A nanobody against a bacterial DUF2493 domain-containing protein

How can a binder grip a surface where charged side chains, content to stay in water, lie among greasy ones and the backbone groups of a strand? That is the problem posed by this site on a bacterial DUF2493 domain-containing protein. All structures here are computed, and every verdict on binding is a prediction from a modeled interface rather than a measurement.

Target sequence: MAKIAVGGSRSIESYDIIKNVLKCLLKEGDTILSGNAPGADRLGERFGHENGIEVKIIPSEWEPHGFKATMMRNEVLLKSADYVICFWDGESKGAKHMMDIALKARKLLAEVRPDGYLRLYLNPRGI

Starting nanobody: QVQLQESGGGLVQPGGSLRLSCAASGFTISDATMSWVRQAPGEGREWVSYIYVGDGSTYYADSVKGRFTIARDNVKNTLYLLMDSLKSDDTAVYYCARIVKVPTDDGLYTIKYVWGQGTQVTVSS

Numbering runs sequentially along each chain, not by an antibody scheme. At the start, the binder's CDR3 loop lies along the target strand spanning Val55 to Ile57, while CDR2 faces the target helix bearing Arg42 and His49. Each candidate is made from, and compared with, the parent sequence, meaning the best design so far.

Candidate 1. Is any binding penalty predicted for p.Tyr50Thr + p.Thr104Tyr + p.Leu108His?

Result: Yes, a large one. In the parent, Tyr50 of CDR2 rests against target His49. In CDR3, Thr104 grazes target Lys56, and Leu108 nestles among target Leu33, Lys56 and Ser80. A polar histidine may suit that partly greasy spot poorly, but the candidate cannot be placed reliably on the target, and no single replacement can be blamed.

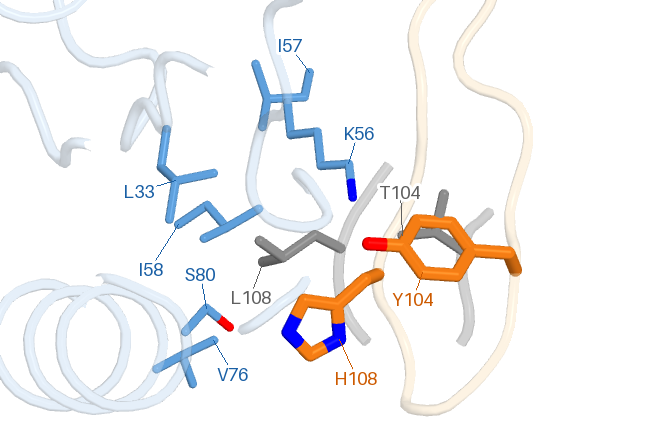
Binder p.Leu108His and p.Thr104Tyr are overlaid on the parent's pose near target Leu33, Lys56 and Ser80, with old side chains gray, new ones orange and target residues blue. Only one of the repeated predictions is pictured each time, with dashes for its possible hydrogen bonds; a bond that most other predictions lack is treated as absent in the text.

Candidate 2. Is p.Tyr50Trp + p.Tyr59Glu + p.Tyr109Glu predicted to retain, exceed or fall short of the parent's binding?

Result: It falls short. The three binder tyrosines lie against target His49, Leu43 and Pro59 respectively, and Tyr109 also shares a backbone hydrogen bond with target Ile57. Glutamates are plausibly poor partners for nonpolar leucine and proline, though the model offers no dependable pose to confirm this.

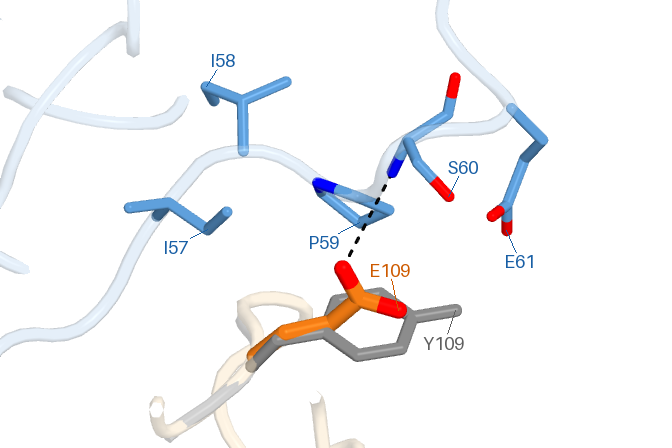
Binder p.Tyr109Glu is shown beside target Ile57, Ile58 and Pro59.

Candidate 3. Does p.Lys101Ala + p.Thr110Ile + p.Ile111Val weaken predicted binding?

Result: No, it strengthens it greatly, and this candidate becomes the parent sequence. All three replacements lie in CDR3. Ala101 keeps the contact with target Ile57 while shedding a charge. Ile110 trades threonine's hydrogen bond to target Glu54 for packing against that residue, and still touches target Lys56. Val111 preserves the backbone hydrogen bond to target Val55 and the contacts with target Val55 and Ile57. Elsewhere, binder Thr104 settles against target Lys56, and binder Tyr59 leaves target Leu43. A less polar loop may fit the strand better, but the credit belongs to the set.

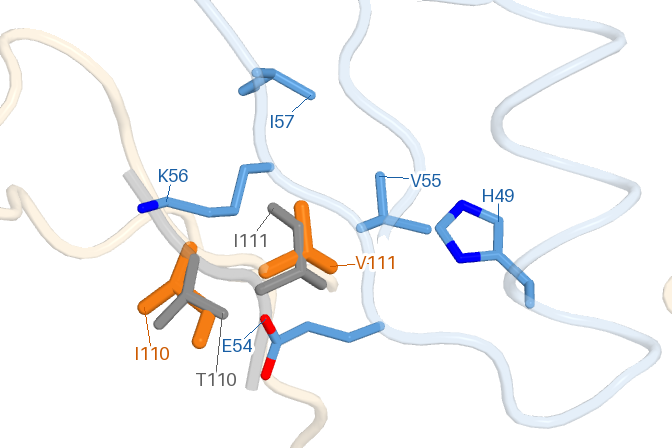
Binder p.Ile111Val and p.Thr110Ile appear with target Glu54, Val55, Lys56 and Ile57.

Candidate 4. Any computed binding penalty from p.Thr104Tyr alone?

Result: Yes, a heavy one. Binder Thr104 both touches and hydrogen-bonds to target Lys56 in the parent, whereas the tyrosine version finds no reliable pose. The ring may be too bulky for this part of CDR3, which could also have hurt candidate 1.

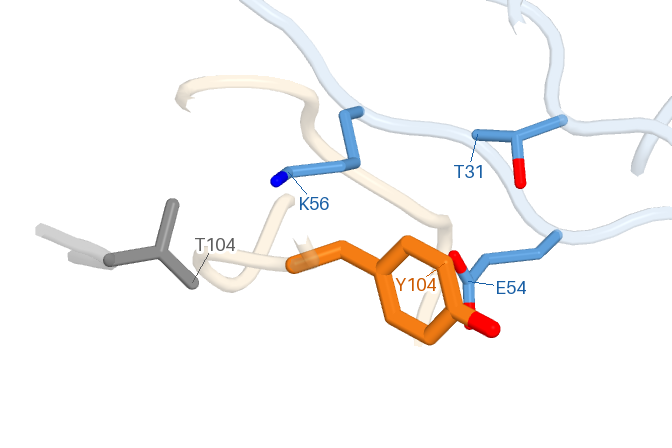
Binder p.Thr104Tyr is overlaid on the parent's pose near target Thr31, Glu54 and Lys56.

Candidate 5. Does p.Ser57Glu + p.Tyr113Pro retain, exceed or fall short of the parent's modeled binding?

Result: It falls short. In CDR2, Glu57 turns serine's hydrogen bond with target Arg42 into a salt bridge. In CDR3, Pro113 gives up tyrosine's hydrogen bond and packing with target His49. Binder Tyr59 regains target Leu43, and binder Leu108 takes over from Ala101 against target Ile57. The loss at the histidine plausibly outweighs the new charge pair.

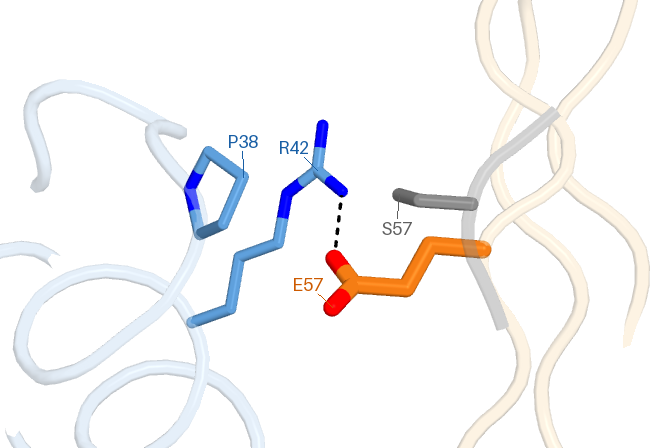
Binder p.Ser57Glu is shown with target Pro38 and Arg42.

Candidate 6. Is p.Tyr50Gly + p.Val111Tyr + p.Tyr113Arg expected to weaken binding?

Result: Yes, severely. Binder Tyr111 keeps its backbone bond to the strand, adds hydrogen bonds to target Asn36 and Glu45, and reaches target His49. However, binder Gly50 has no side chain to lay against target Arg46 and His49, and binder Arg113 only brushes that histidine. The added bonds apparently cannot make up for the two tyrosines removed.

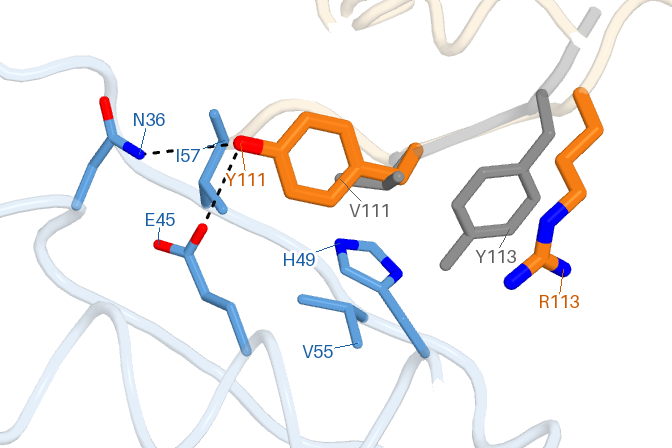
Binder p.Val111Tyr and p.Tyr113Arg appear among target Asn36, Glu45, His49 and Val55.

Candidate 7. Does the model assign any binding penalty to p.Asp55Gln + p.Ser57Phe?

Result: Yes, it does. In CDR2, Phe57 leans on target Pro38 but forfeits the hydrogen bond to target Arg42. Binder Asp55 lightly touches both of those residues, while Gln55 merely skims target Glu61. Removing an acid and a hydroxyl probably leaves the positively charged arginine with less suitable neighbors, even though binder Tyr59 recovers target Leu43.

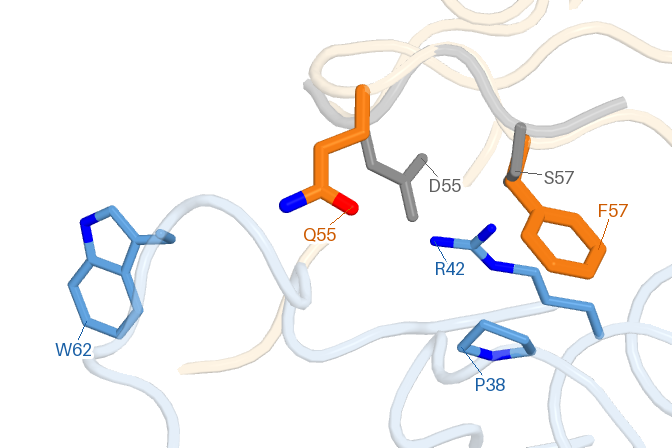
Binder p.Ser57Phe and p.Asp55Gln are shown near target Pro38, Arg42 and Trp62.

Candidate 8. Is p.Ile110Tyr expected to retain, exceed or fall short of the parent's binding?

Result: It falls far short. Binder Ile110 spans target Glu54 and Lys56, but tyrosine touches only the glutamate. The pose shifts, and binder Ala101 loses target Ile57. A compact branched side chain seems to fit against these long charged residues better than a large ring does.

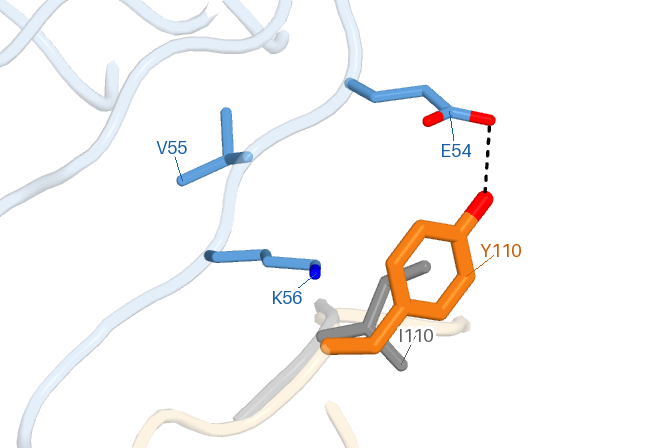
Binder p.Ile110Tyr is shown beside target Glu54, Val55 and Lys56.

Candidate 9. Does p.Tyr113Asn weaken computed binding?

Result: Yes, sharply. Binder Tyr113 offers target His49 both a broad surface and a hydrogen bond, and with asparagine there the complex has no trustworthy pose. Asparagine can form hydrogen bonds but probably lacks the reach and surface needed. This lone replacement supports the suspicion that losing Tyr113 hurts candidates 5 and 6.

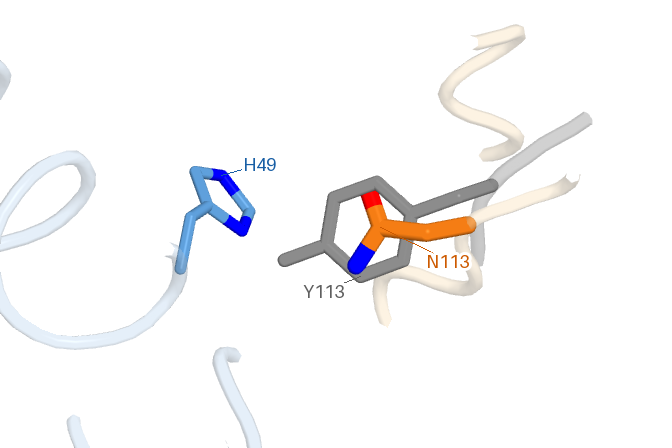
Binder p.Tyr113Asn appears with target His49.

Candidate 10. Any predicted binding penalty from p.Tyr50Trp?

Result: Probably, though the verdict is uncertain. Binder Tyr50 covers target Arg46 and His49, while tryptophan keeps only the arginine. Binder Val111 picks up the histidine and framework Trp47 gains a backbone hydrogen bond with target Glu50, but binder Ala101 loses target Ile57. The larger ring may fit the helix less well.

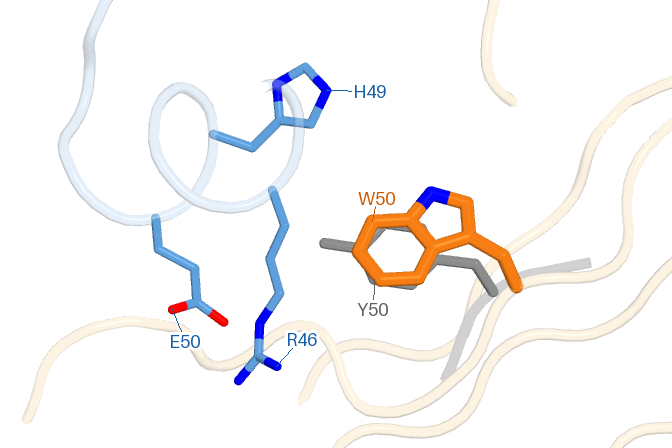
Binder p.Tyr50Trp is shown near target Arg46, His49 and Glu50.

Candidate 11. Does p.Val53Ala + p.Asp105Ser retain, exceed or fall short of the parent's predicted binding?

Result: It exceeds it, and both replacements join the parent sequence. Neither position 53 in CDR2 nor position 105 in CDR3 makes lasting contact with the target, before or after, and binder Val111 loses its touch on target Ile57. The contacts do not explain this gain.

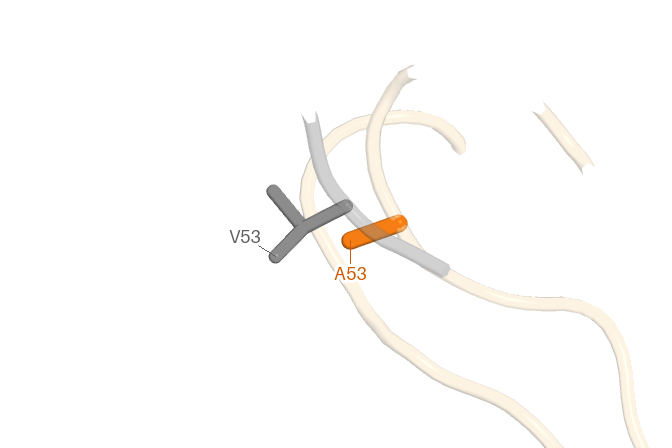
Binder p.Val53Ala is shown with no target residue near enough to draw.

Candidate 12. Does p.Gly107Ile + p.Tyr113Thr weaken modeled binding?

Result: Yes, by a wide margin. In CDR3, Ile107 makes a nonpolar contact with target Val76, which glycine hardly reaches, but Thr113 loses hold of target His49. The missing tyrosine is the likelier cause, given candidate 9, although replacing a flexible glycine could also strain the loop.

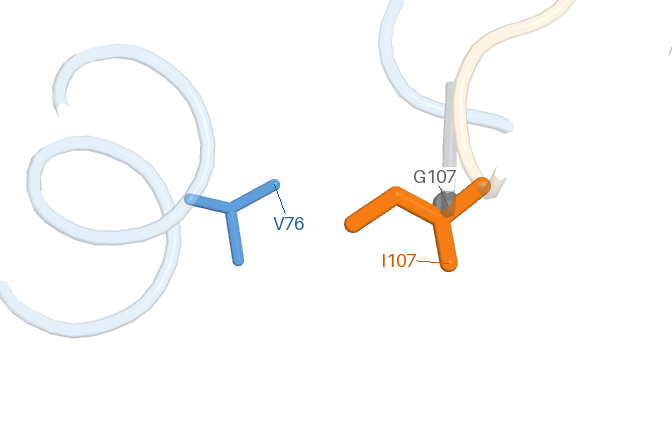
Binder p.Gly107Ile appears beside target Val76.

Candidate 13. Is any binding penalty expected from p.Tyr50Glu + p.Tyr52Ser?

Result: Yes, a large one. In the current parent, binder Tyr50 lies against target Arg46 and His49 and hydrogen-bonds to target Glu50. Glutamate keeps none of this and may be repelled by the helix's own acids. Binder Ser52 scarcely reaches target Arg42, where tyrosine rests firmly. Among other shifts, binder Tyr59 loses that arginine and binder Ile99 loses target His49. The helix appears to favor aromatic cover.

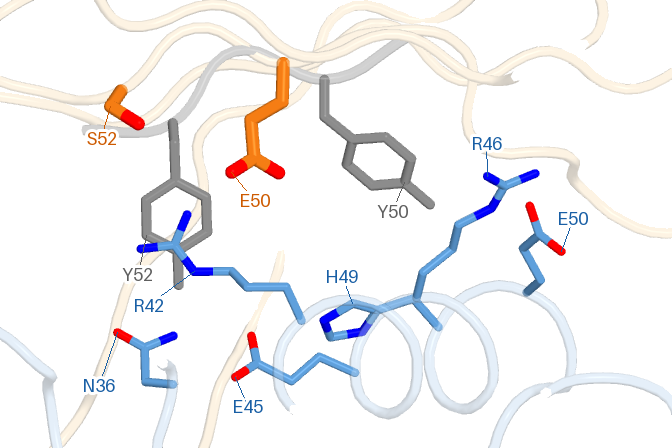
Binder p.Tyr50Glu and p.Tyr52Ser are shown with target Arg42, Arg46, His49 and Glu50.

Candidate 14. Is p.Tyr50Lys + p.Tyr109Gln computed to retain, exceed or fall short of the parent's binding?

Result: It falls far short. Binder Gln109 preserves the backbone bond to target Ile57 and the contact with target Pro59. Binder Lys50 abandons tyrosine's contacts for a glancing touch on target Glu45, and binder Ile99 again loses target His49. This points toward position 50, where neither charge seems to substitute for the ring.

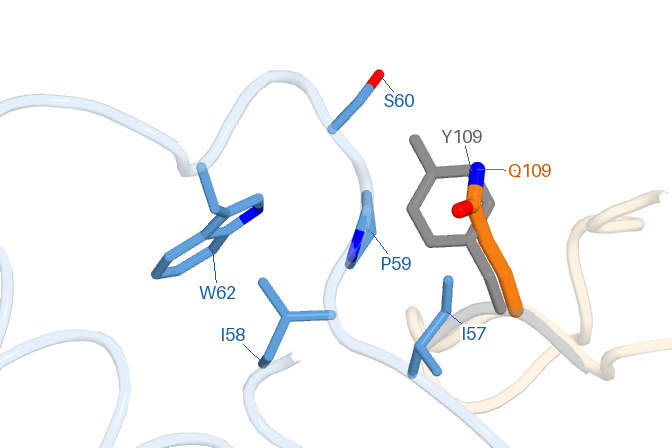
Binder p.Tyr109Gln appears near target Ile57, Pro59 and Trp62.

Candidate 15. Does p.Ser57Glu alone weaken predicted binding?

Result: No, it strengthens it, and the replacement is kept. Binder Ser57 only grazes target Arg42 in this parent, whereas the longer, negatively charged glutamate forms a salt bridge with it. Binder Tyr52 also gains a hydrogen bond to target Glu45. This suggests that the proline is the liability in candidate 5, although the parents differ.

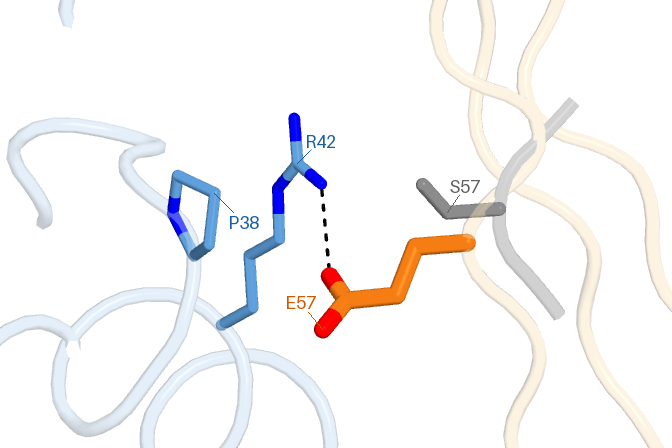
Binder p.Ser57Glu is drawn next to target Pro38 and Arg42.

Candidate 15 is the best design overall, with predicted binding far better than the start. It carries p.Val53Ala + p.Ser57Glu + p.Lys101Ala + p.Asp105Ser + p.Thr110Ile + p.Ile111Val.

Final sequence: QVQLQESGGGLVQPGGSLRLSCAASGFTISDATMSWVRQAPGEGREWVSYIYAGDGETYYADSVKGRFTIARDNVKNTLYLLMDSLKSDDTAVYYCARIVAVPTSDGLYIVKYVWGQGTQVTVSS

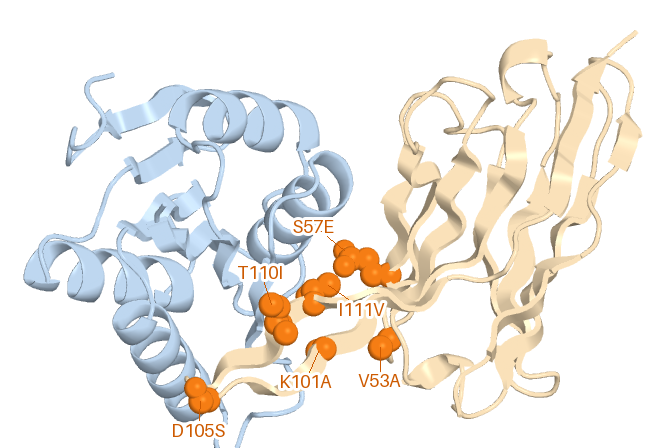
The whole final complex shows the target in pale blue and the binder in pale orange, with side chains that differ from the start as orange spheres.

What does this target want from a binder? Along its strand, the predictions favor backbone pairing of binder positions 109 and 111 with target Ile57 and Val55, supported by compact nonpolar side chains: Ala101, Ile110 and Val111, tested as a set. Target Lys56 is surrounded by binder Thr104, Leu108 and Ile110, with a salt bridge from binder Asp106.

Along the helix, the predictions favor tyrosines at binder positions 50 and 113 around target His49. Target Arg42 is best served by acids at binder positions 55 and 57, beside the rings of Tyr52 and Tyr59. The predictions argue against bulky rings at binder positions 104 and 110, against stripping that arginine of polar partners, and against giving up either tyrosine at the histidine, even when new contacts appear elsewhere.